# Tuning a minibinder against a DUF4442 protein

The binder covers a mostly helical patch on a DUF4442 domain-containing protein from Solitalea, where aromatic and other nonpolar side chains lie beside lysines and arginines.

Target sequence: MKQLNNLINKAKGSPFNLWMLNQVLWRAIPFNSPHRFKITTVTDENVVITMPYIRRNLNHIKGLHACGLATLCEYTCGMQLMNVLGAANYRIIMKDLHMDYHFQGKTDVSVDFRFTPQDAAQINTELESTDAVFKTFKLPVFDSQKNHICTATVNWQIKKWDKVKTKI

Starting binder, 79 residues: MSEEEISEEDIEELREFFRELVENGEDFREFLREFEEEFSPVLSPEEIARILREAFGDYPPPFADQFIDVLREILERHR

The predicted pose of the binder on its target:
């Protein structure tokens, strides 16, 4: 977990380290590897991840598979939460995921998810008075022509790790 | 000399990643081609081959032969 944040931080300043981060994550998350979700931007304030229009990502009518789009959104949201909150400090668990599909994906698509240090500071303040915080995020997906393909609504449970082990 | 693209520290990280691929029995050929695809806009085929050769290190003949074949493909693709 601490090693993941070190890789993310290196990726912010170097095209090689961004490429290496994707190589590591494709192997660390085998479910995602065949789909080639690619982090193209990572900053302190946002992450951009693409899903390529390739055969392995298509349904039977050559649109991007609905569950692939859902996985893209879950991955994008979780990645930026870990980037800003720090995986060593917080346990983040997806509680639910709701997808609204508007149009077929017929090109590469991308998700730009913003979550900033100010957002994390607010969560830290809330965690002073409760053991867990639940946060809902919306992630719109756009194709290469800026068409709005679908929207994910994702609810996350966020706790500090020391609260997870309070009985021991 | 452009140190912005790939440093000696980057090559060492690449070497360690190669070791893991071989130990896990992964097809490193796809990894090598993905490196080429990513960096071909900014690196020559000869520079890509040099970096990959430096990172690959010393492996027994089955792996060494396969690696050499990929390097040949990279260099020939640009002829």
């Amino acid at each position: 977990m601490k090693q993941l944040n070190n890789l993310i931080n290196k990726a912010k300043g170097s095209p090689f380290n961004l490429w290496m981060l994707n190589q590591v994550l494709w192997r660390a998350i085998p479910f995602n590897s065949p789909h080639r979700f690619k982090i193209t931007t990572v900053t302190d304030e946002n992450v951009v991840i693409t899903m390529p229009y390739i055969r392995r990502n298509l349904n039977h009518i050559k649109g991007l598979h609905a569950c692939g789009l859902a996985t893209l959104c879950e991955y994008t949201c979780g990645m930026q939460l870990m980037n800003v909150l720090g995986a060593a400090n917080y346990r983040i668990i997806m509680k639910d995921l709701h997808m609204d599909y508007h149009f077929q994906g017929k090109t590469d698509v991308s998700v730009d998810f913003r979550f900033t240090p100010q957002d994390a500071a607010q969560i830290n303040t809330e965690l002073e008075s409760t053991d867990a915080v639940f946060k809902t995020f919306k992630l719109p997906v756009f194709d290469s022509q800026k068409n709005h393909i679908c929207t994910a609504t994702v609810n996350w449970q966020i706790k500090k790790w020391d609260k997870v082990k309070t009985k021991i | 000399m452009s140190e912005e693209e790939i440093s000696e520290e980057d090559i060492e990280e690449l070497r360690e990643f190669f070791r893991e691929l071989v130990e896990n029995g992964e097809d490193f050929r796809e990894f090598l081609r993905e490196f080429e695809e990513e960096f071909s806009p900014v690196l020559s085929p000869e520079e890509i081959a040099r970096i990959l050769r430096e990172a690959f290190g010393d492996y027994p003949p089955p792996f060494a032969d396969q690696f050499i074949d990929v390097l040949r493909e990279i260099l020939e693709r640009h002829r």

The patch includes target F16, W19, M20 and Q23, along with the positively charged K10, R27, R36 and K38. Every swap is made in the binder, on the running best. All structures and binding effects here are computed, not measured.

## 1. F31P and E34D

In binder helix 2, F31 rests against target W19 and Q23, while E34 hydrogen-bonds to target Q23 and forms a salt bridge with R36. Does swapping in F31P and E34D give a stronger binder, a weaker one, or no change?

A stronger binder is predicted, and both swaps carry forward. D34 keeps both polar links, while P31 only grazes the target. Binder E20 gains a salt bridge with target R27, and binder F17 leaves target V24. The helices may settle more favorably, but neither swap can be credited alone.

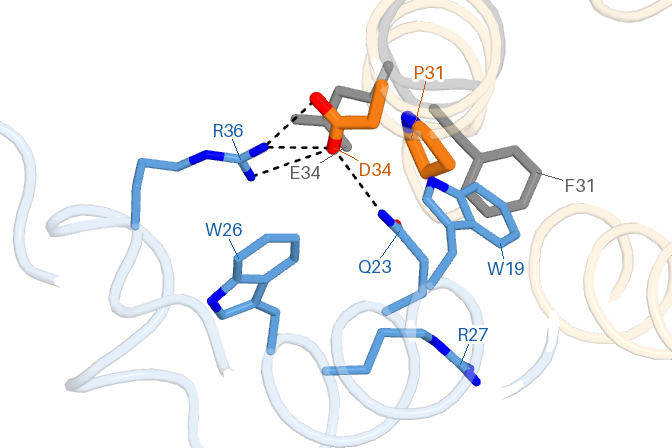
E34D and F31P near target W19, Q23 and R36, with old side chains gray, new ones orange and target residues blue. Here and below, any dashes link polar atoms that lie close in one sampled model; the text goes by what most predictions agree on, which may be fewer bonds.

## 2. F17Y and E30L

Binder F17, in helix 1, lies against target M20, Q23 and R27, and E30, in helix 2, pairs with target R36. With F17Y and E30L, should we expect improvement?

No, expect no meaningful change, so neither is kept. Y17 retains the packing and adds a hydrogen bond to target Q23's backbone, while L30 gives up the salt bridge. The effects may cancel, or both may be small.

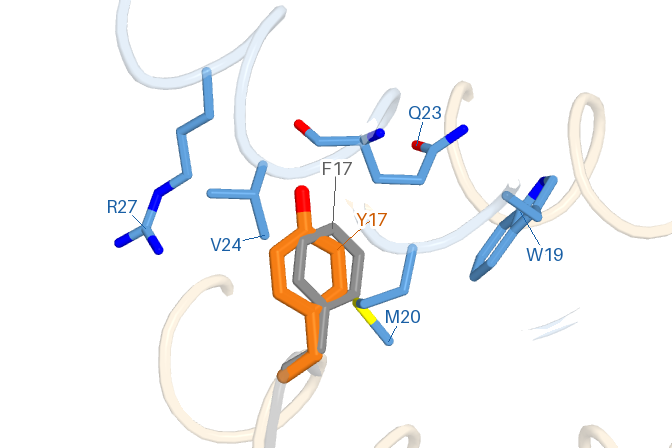
F17Y beside target M20, Q23 and R27.

## 3. E13T

Binder E13, in helix 1, forms a salt bridge with target K10. Would E13T hold the target more firmly?

Yes, more firmly in the model, and T13 stays. Threonine trades the bridge for packing against target F16 and M20. Covering this nonpolar surface is probably worth more than a charge pair competing with water.

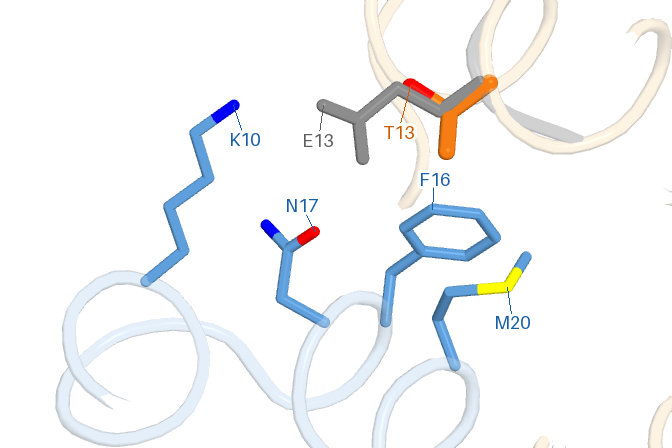
E13T among target K10, F16 and M20.

## 4. N24D

Binder N24, in helix 1, only brushes target R27. Should N24D be considered a downgrade?

No, it is predicted to be a lateral move, and is not adopted. D24 forms a salt bridge with target R27, but that arginine already pairs with binder E20 and E26, so another acid may add little.

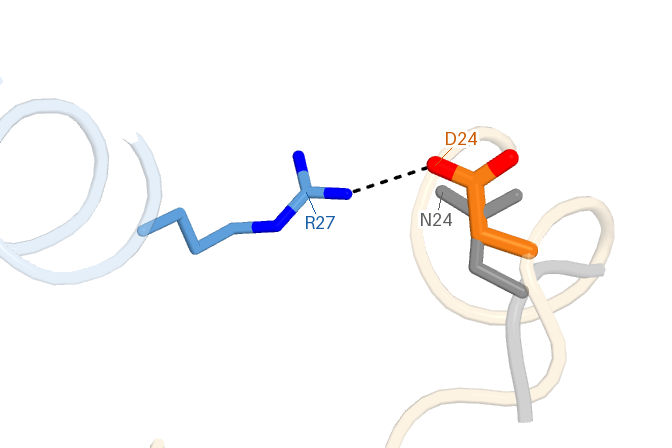
N24D next to target R27.

## 5. E5L and F18L

Neither binder E5, in the opening loop, nor F18, in helix 1, steadily touches the target. Are E5L and F18L bad news for binding?

No, good news: predicted binding rises, and both join the running best. L5 settles against target P15, while L18 stays off the interface. The added nonpolar contact may help, though an effect of L18 within the binder could also be responsible.

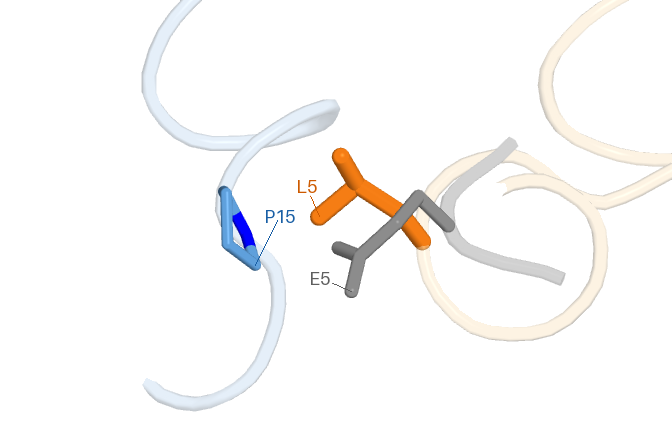
E5L beside target P15.

## 6. E9I and D34H

Binder E9, in helix 1, grazes target K10, and D34 links to target Q23 and R36. Do E9I and D34H weaken the interaction?

Yes, the modelled interaction weakens, and both are dropped. I9 reaches target F16 and H34 leans on target W26, but position 34's hydrogen bond and salt bridge vanish. Binder F17 gains target W19, while binder T13 loses target M20. The new packing seemingly cannot repay these losses.

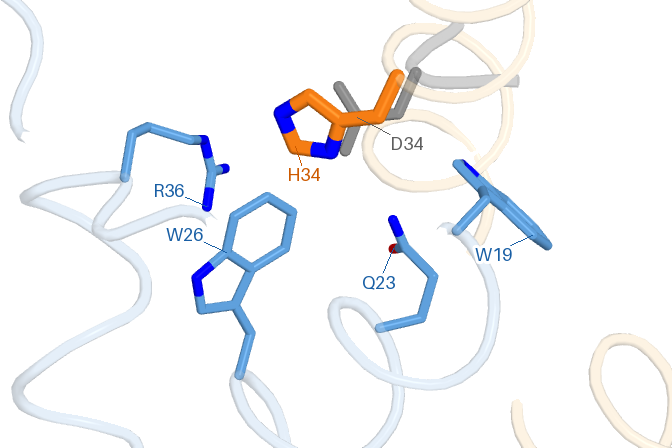
D34H among target Q23, W26 and R36.

## 7. F17D and E20Q

In helix 1, binder F17 covers target M20, Q23 and R27, and binder E20 pairs with that arginine. Is a variant with F17D and E20Q stronger, weaker or unchanged?

Weaker, by prediction, so it is set aside. D17 still touches target M20 and bridges to R27, but Q20 loses steady contact, and binder E26 loses its own bridge. A small acid probably cannot replace the ring's broad surface, though the lost charge pairs may matter too.

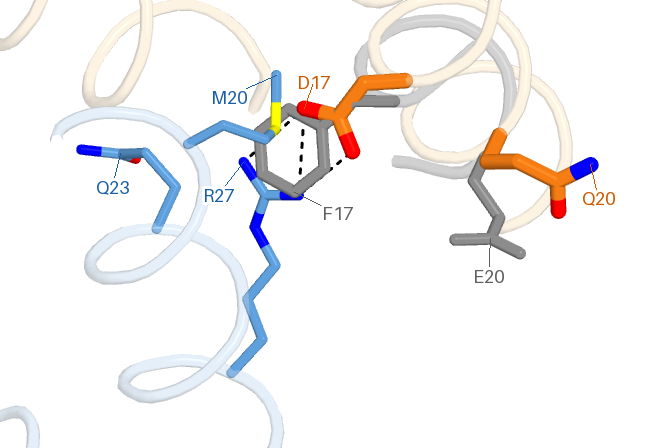
F17D and E20Q near target M20, Q23 and R27.

## 8. I6A and E38R

Binder I6, in the opening loop, skims target F16, while E38, in helix 2, rests on target W19 and pairs with K38. If we introduce I6A and E38R, should the binder improve?

No, expect a decline, and neither stays. A6 packs against target F16 and R38 still meets W19, but the bridge to target K38 disappears. Binder D34 gains a hydrogen bond to target W19 while losing R36, and binder L5 and T13 slip off target P15 and F16, respectively. A positive charge near the target's lysine plausibly disturbs the fit.

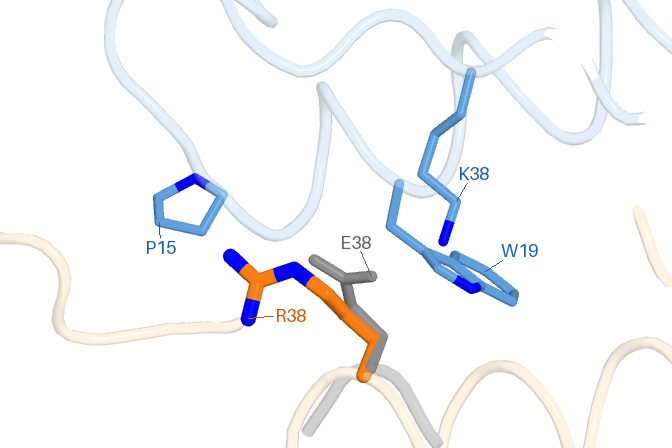
E38R beside target W19 and K38.

## 9. D10Q and F35V

Binder D10, in helix 1, sits against target F16, and F35, in helix 2, covers target F16 and W19. Would D10Q with F35V grip more firmly?

No, the predicted grip is far weaker, and the variant is discarded. No reliable bound arrangement emerges, so new contacts cannot be read. Shrinking phenylalanine to valine could leave a gap over the target's rings, but D10Q may contribute.

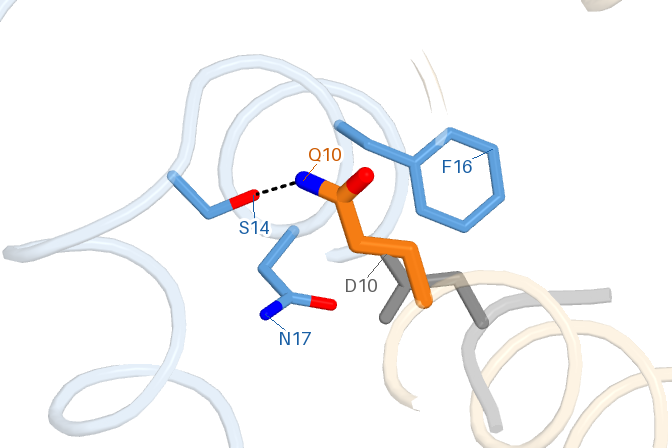
D10Q near target S14, F16 and N17.

## 10. D10A and D34Y

Binder D10 touches target F16, while D34 bonds with target Q23 and R36. Is the variant with D10A and D34Y a downgrade?

Yes, a large predicted downgrade, so the running best stands. Again, the binder cannot be placed with confidence. Tyrosine is bulky and lacks the charge to pair with arginine, which may explain this. However, both variants replacing D10 fare badly, so that aspartate may matter as well.

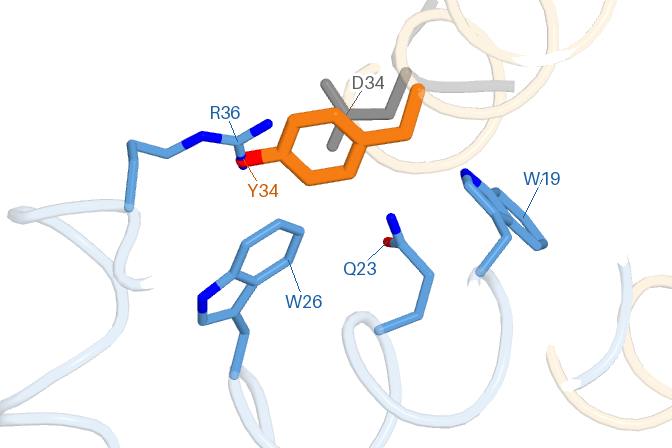
D34Y near target W19, Q23, W26 and R36, with the variant laid onto the earlier design's pose.

## 11. F17Q

Binder F17 spans target M20, Q23 and R27. Is F17Q alone bad news?

Yes, predicted binding suffers, and phenylalanine stays. Q17 keeps target M20 and hydrogen-bonds to R27, but no longer packs against Q23 or R27. Since tyrosine is tolerated here and the aspartate variant also declines, the position appears to favor an aromatic ring.

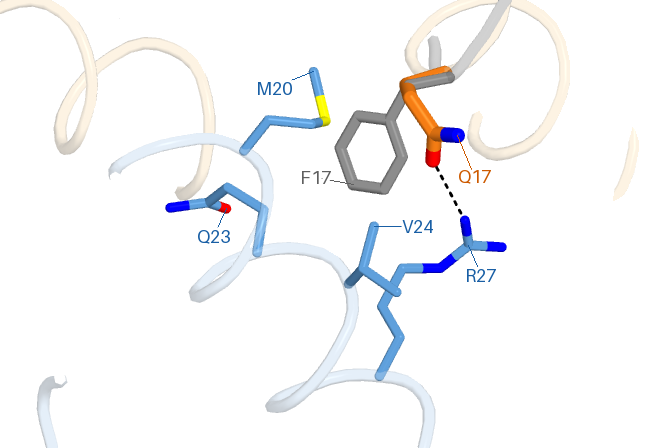
F17Q facing target M20, Q23 and R27.

## 12. D34N and E38I

Binder D34 links to target Q23 and R36, and binder E38 to target W19 and K38. Do D34N and E38I weaken the interaction?

Yes, sharply in the prediction, and neither is kept. N34 hydrogen-bonds to target W19 and Q23, and I38 still rests on W19, but both salt bridges are gone. Asparagine nearly matches aspartate in shape, so lost charge is the likely cause, although the two positions' shares are unknown.

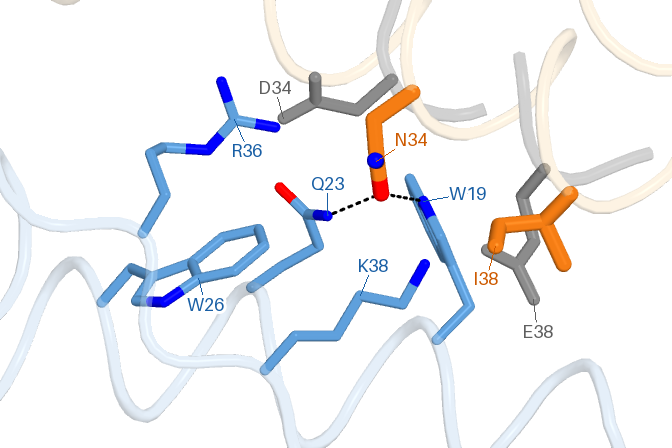
D34N and E38I near target W19, Q23, R36 and K38.

## 13. I11V

Binder I11, in helix 1, has no lasting target contact. Does I11V make the binder stronger, weaker or no different?

No change is predicted, so I11 remains. Valine also stays off the interface, where trimming one carbon probably matters little.

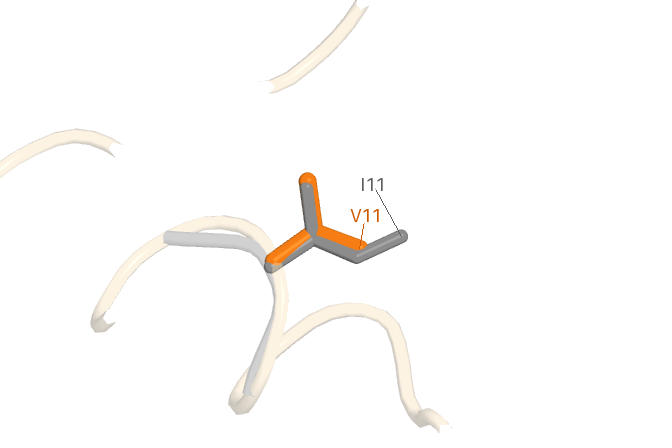
I11V, with no target residue close enough to draw.

## 14. F28I and L71I

Binder F28, in helix 2, and L71, in helix 4, make no steady contact with the target. Should we expect F28I and L71I to help?

No, expect much the same binding, and both are left behind. Neither isoleucine engages the target, and staying nonpolar presumably preserves the binder's fold.

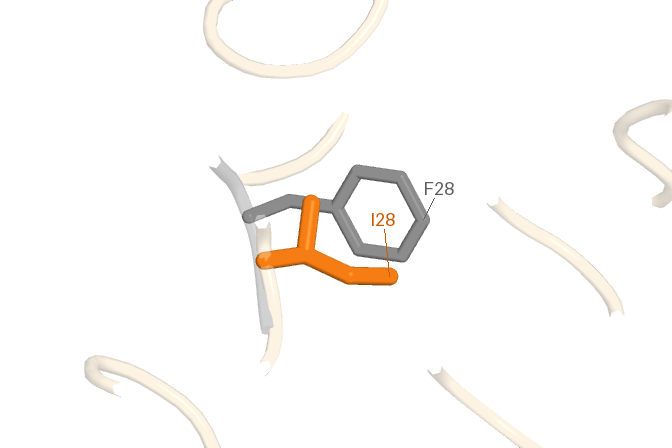
F28I, with no target residue near enough to show.

## 15. I6V

Binder I6 lightly touches target F16 from the opening loop. Would I6V hold on more firmly?

No, about as firmly in the model, so I6 stays. V6 packs against target F16, while binder L5 loses target P15. The loop may simply exchange one small contact for another.

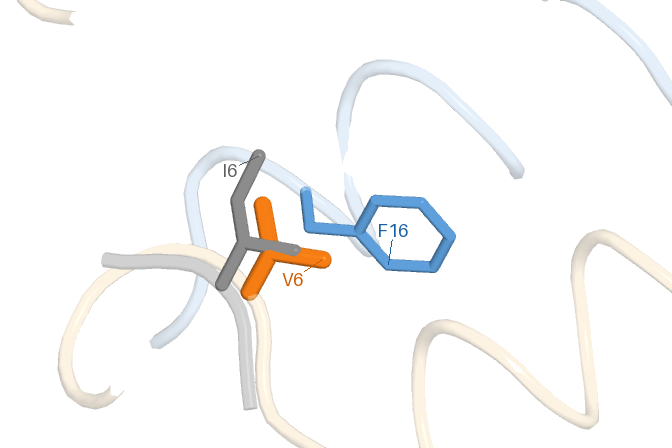
I6V beside target F16.

## What this target wants

The best design comes from variant 5 and carries E5L, E13T, F18L, F31P and E34D. It is predicted to bind far better than the start, with a confidently modelled interface.

Final binder: MSEELISEEDIETLREFLRELVENGEDFREPLRDFEEEFSPVLSPEEIARILREAFGDYPPPFADQFIDVLREILERHR

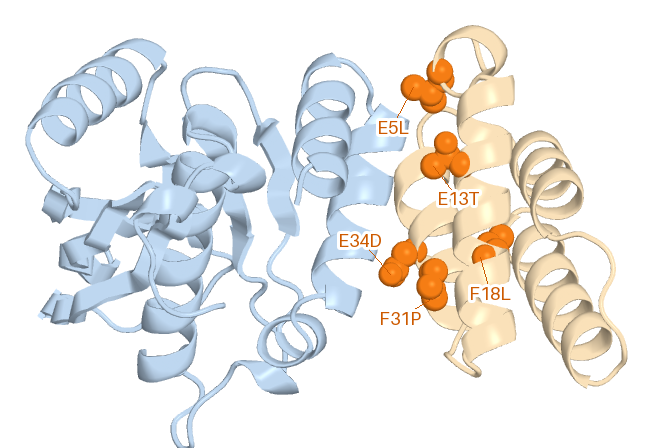
The final complex, with the target pale blue, the binder pale orange and side chains that differ from the start as orange spheres.

The predictions favor nonpolar cover over target P15, F16, W19 and M20, supplied by binder L5, T13, L14, F35 and F39. Binder position 13 does better with threonine than glutamate, and position 17 suits an aromatic ring lying across target M20, Q23 and R27.

Around this center, they favor acids: binder D34 for target Q23 and R36, binder E38 for target K38, and binder E20 and E26 for target R27. A further acid at binder position 24 adds no clear benefit.

The predictions argue against trading the binder's ring at 17 for aspartate or glutamine. They also discourage removing the negative charge at 34 or 38, replacing D10 or shrinking F35, though those warnings rest on paired swaps.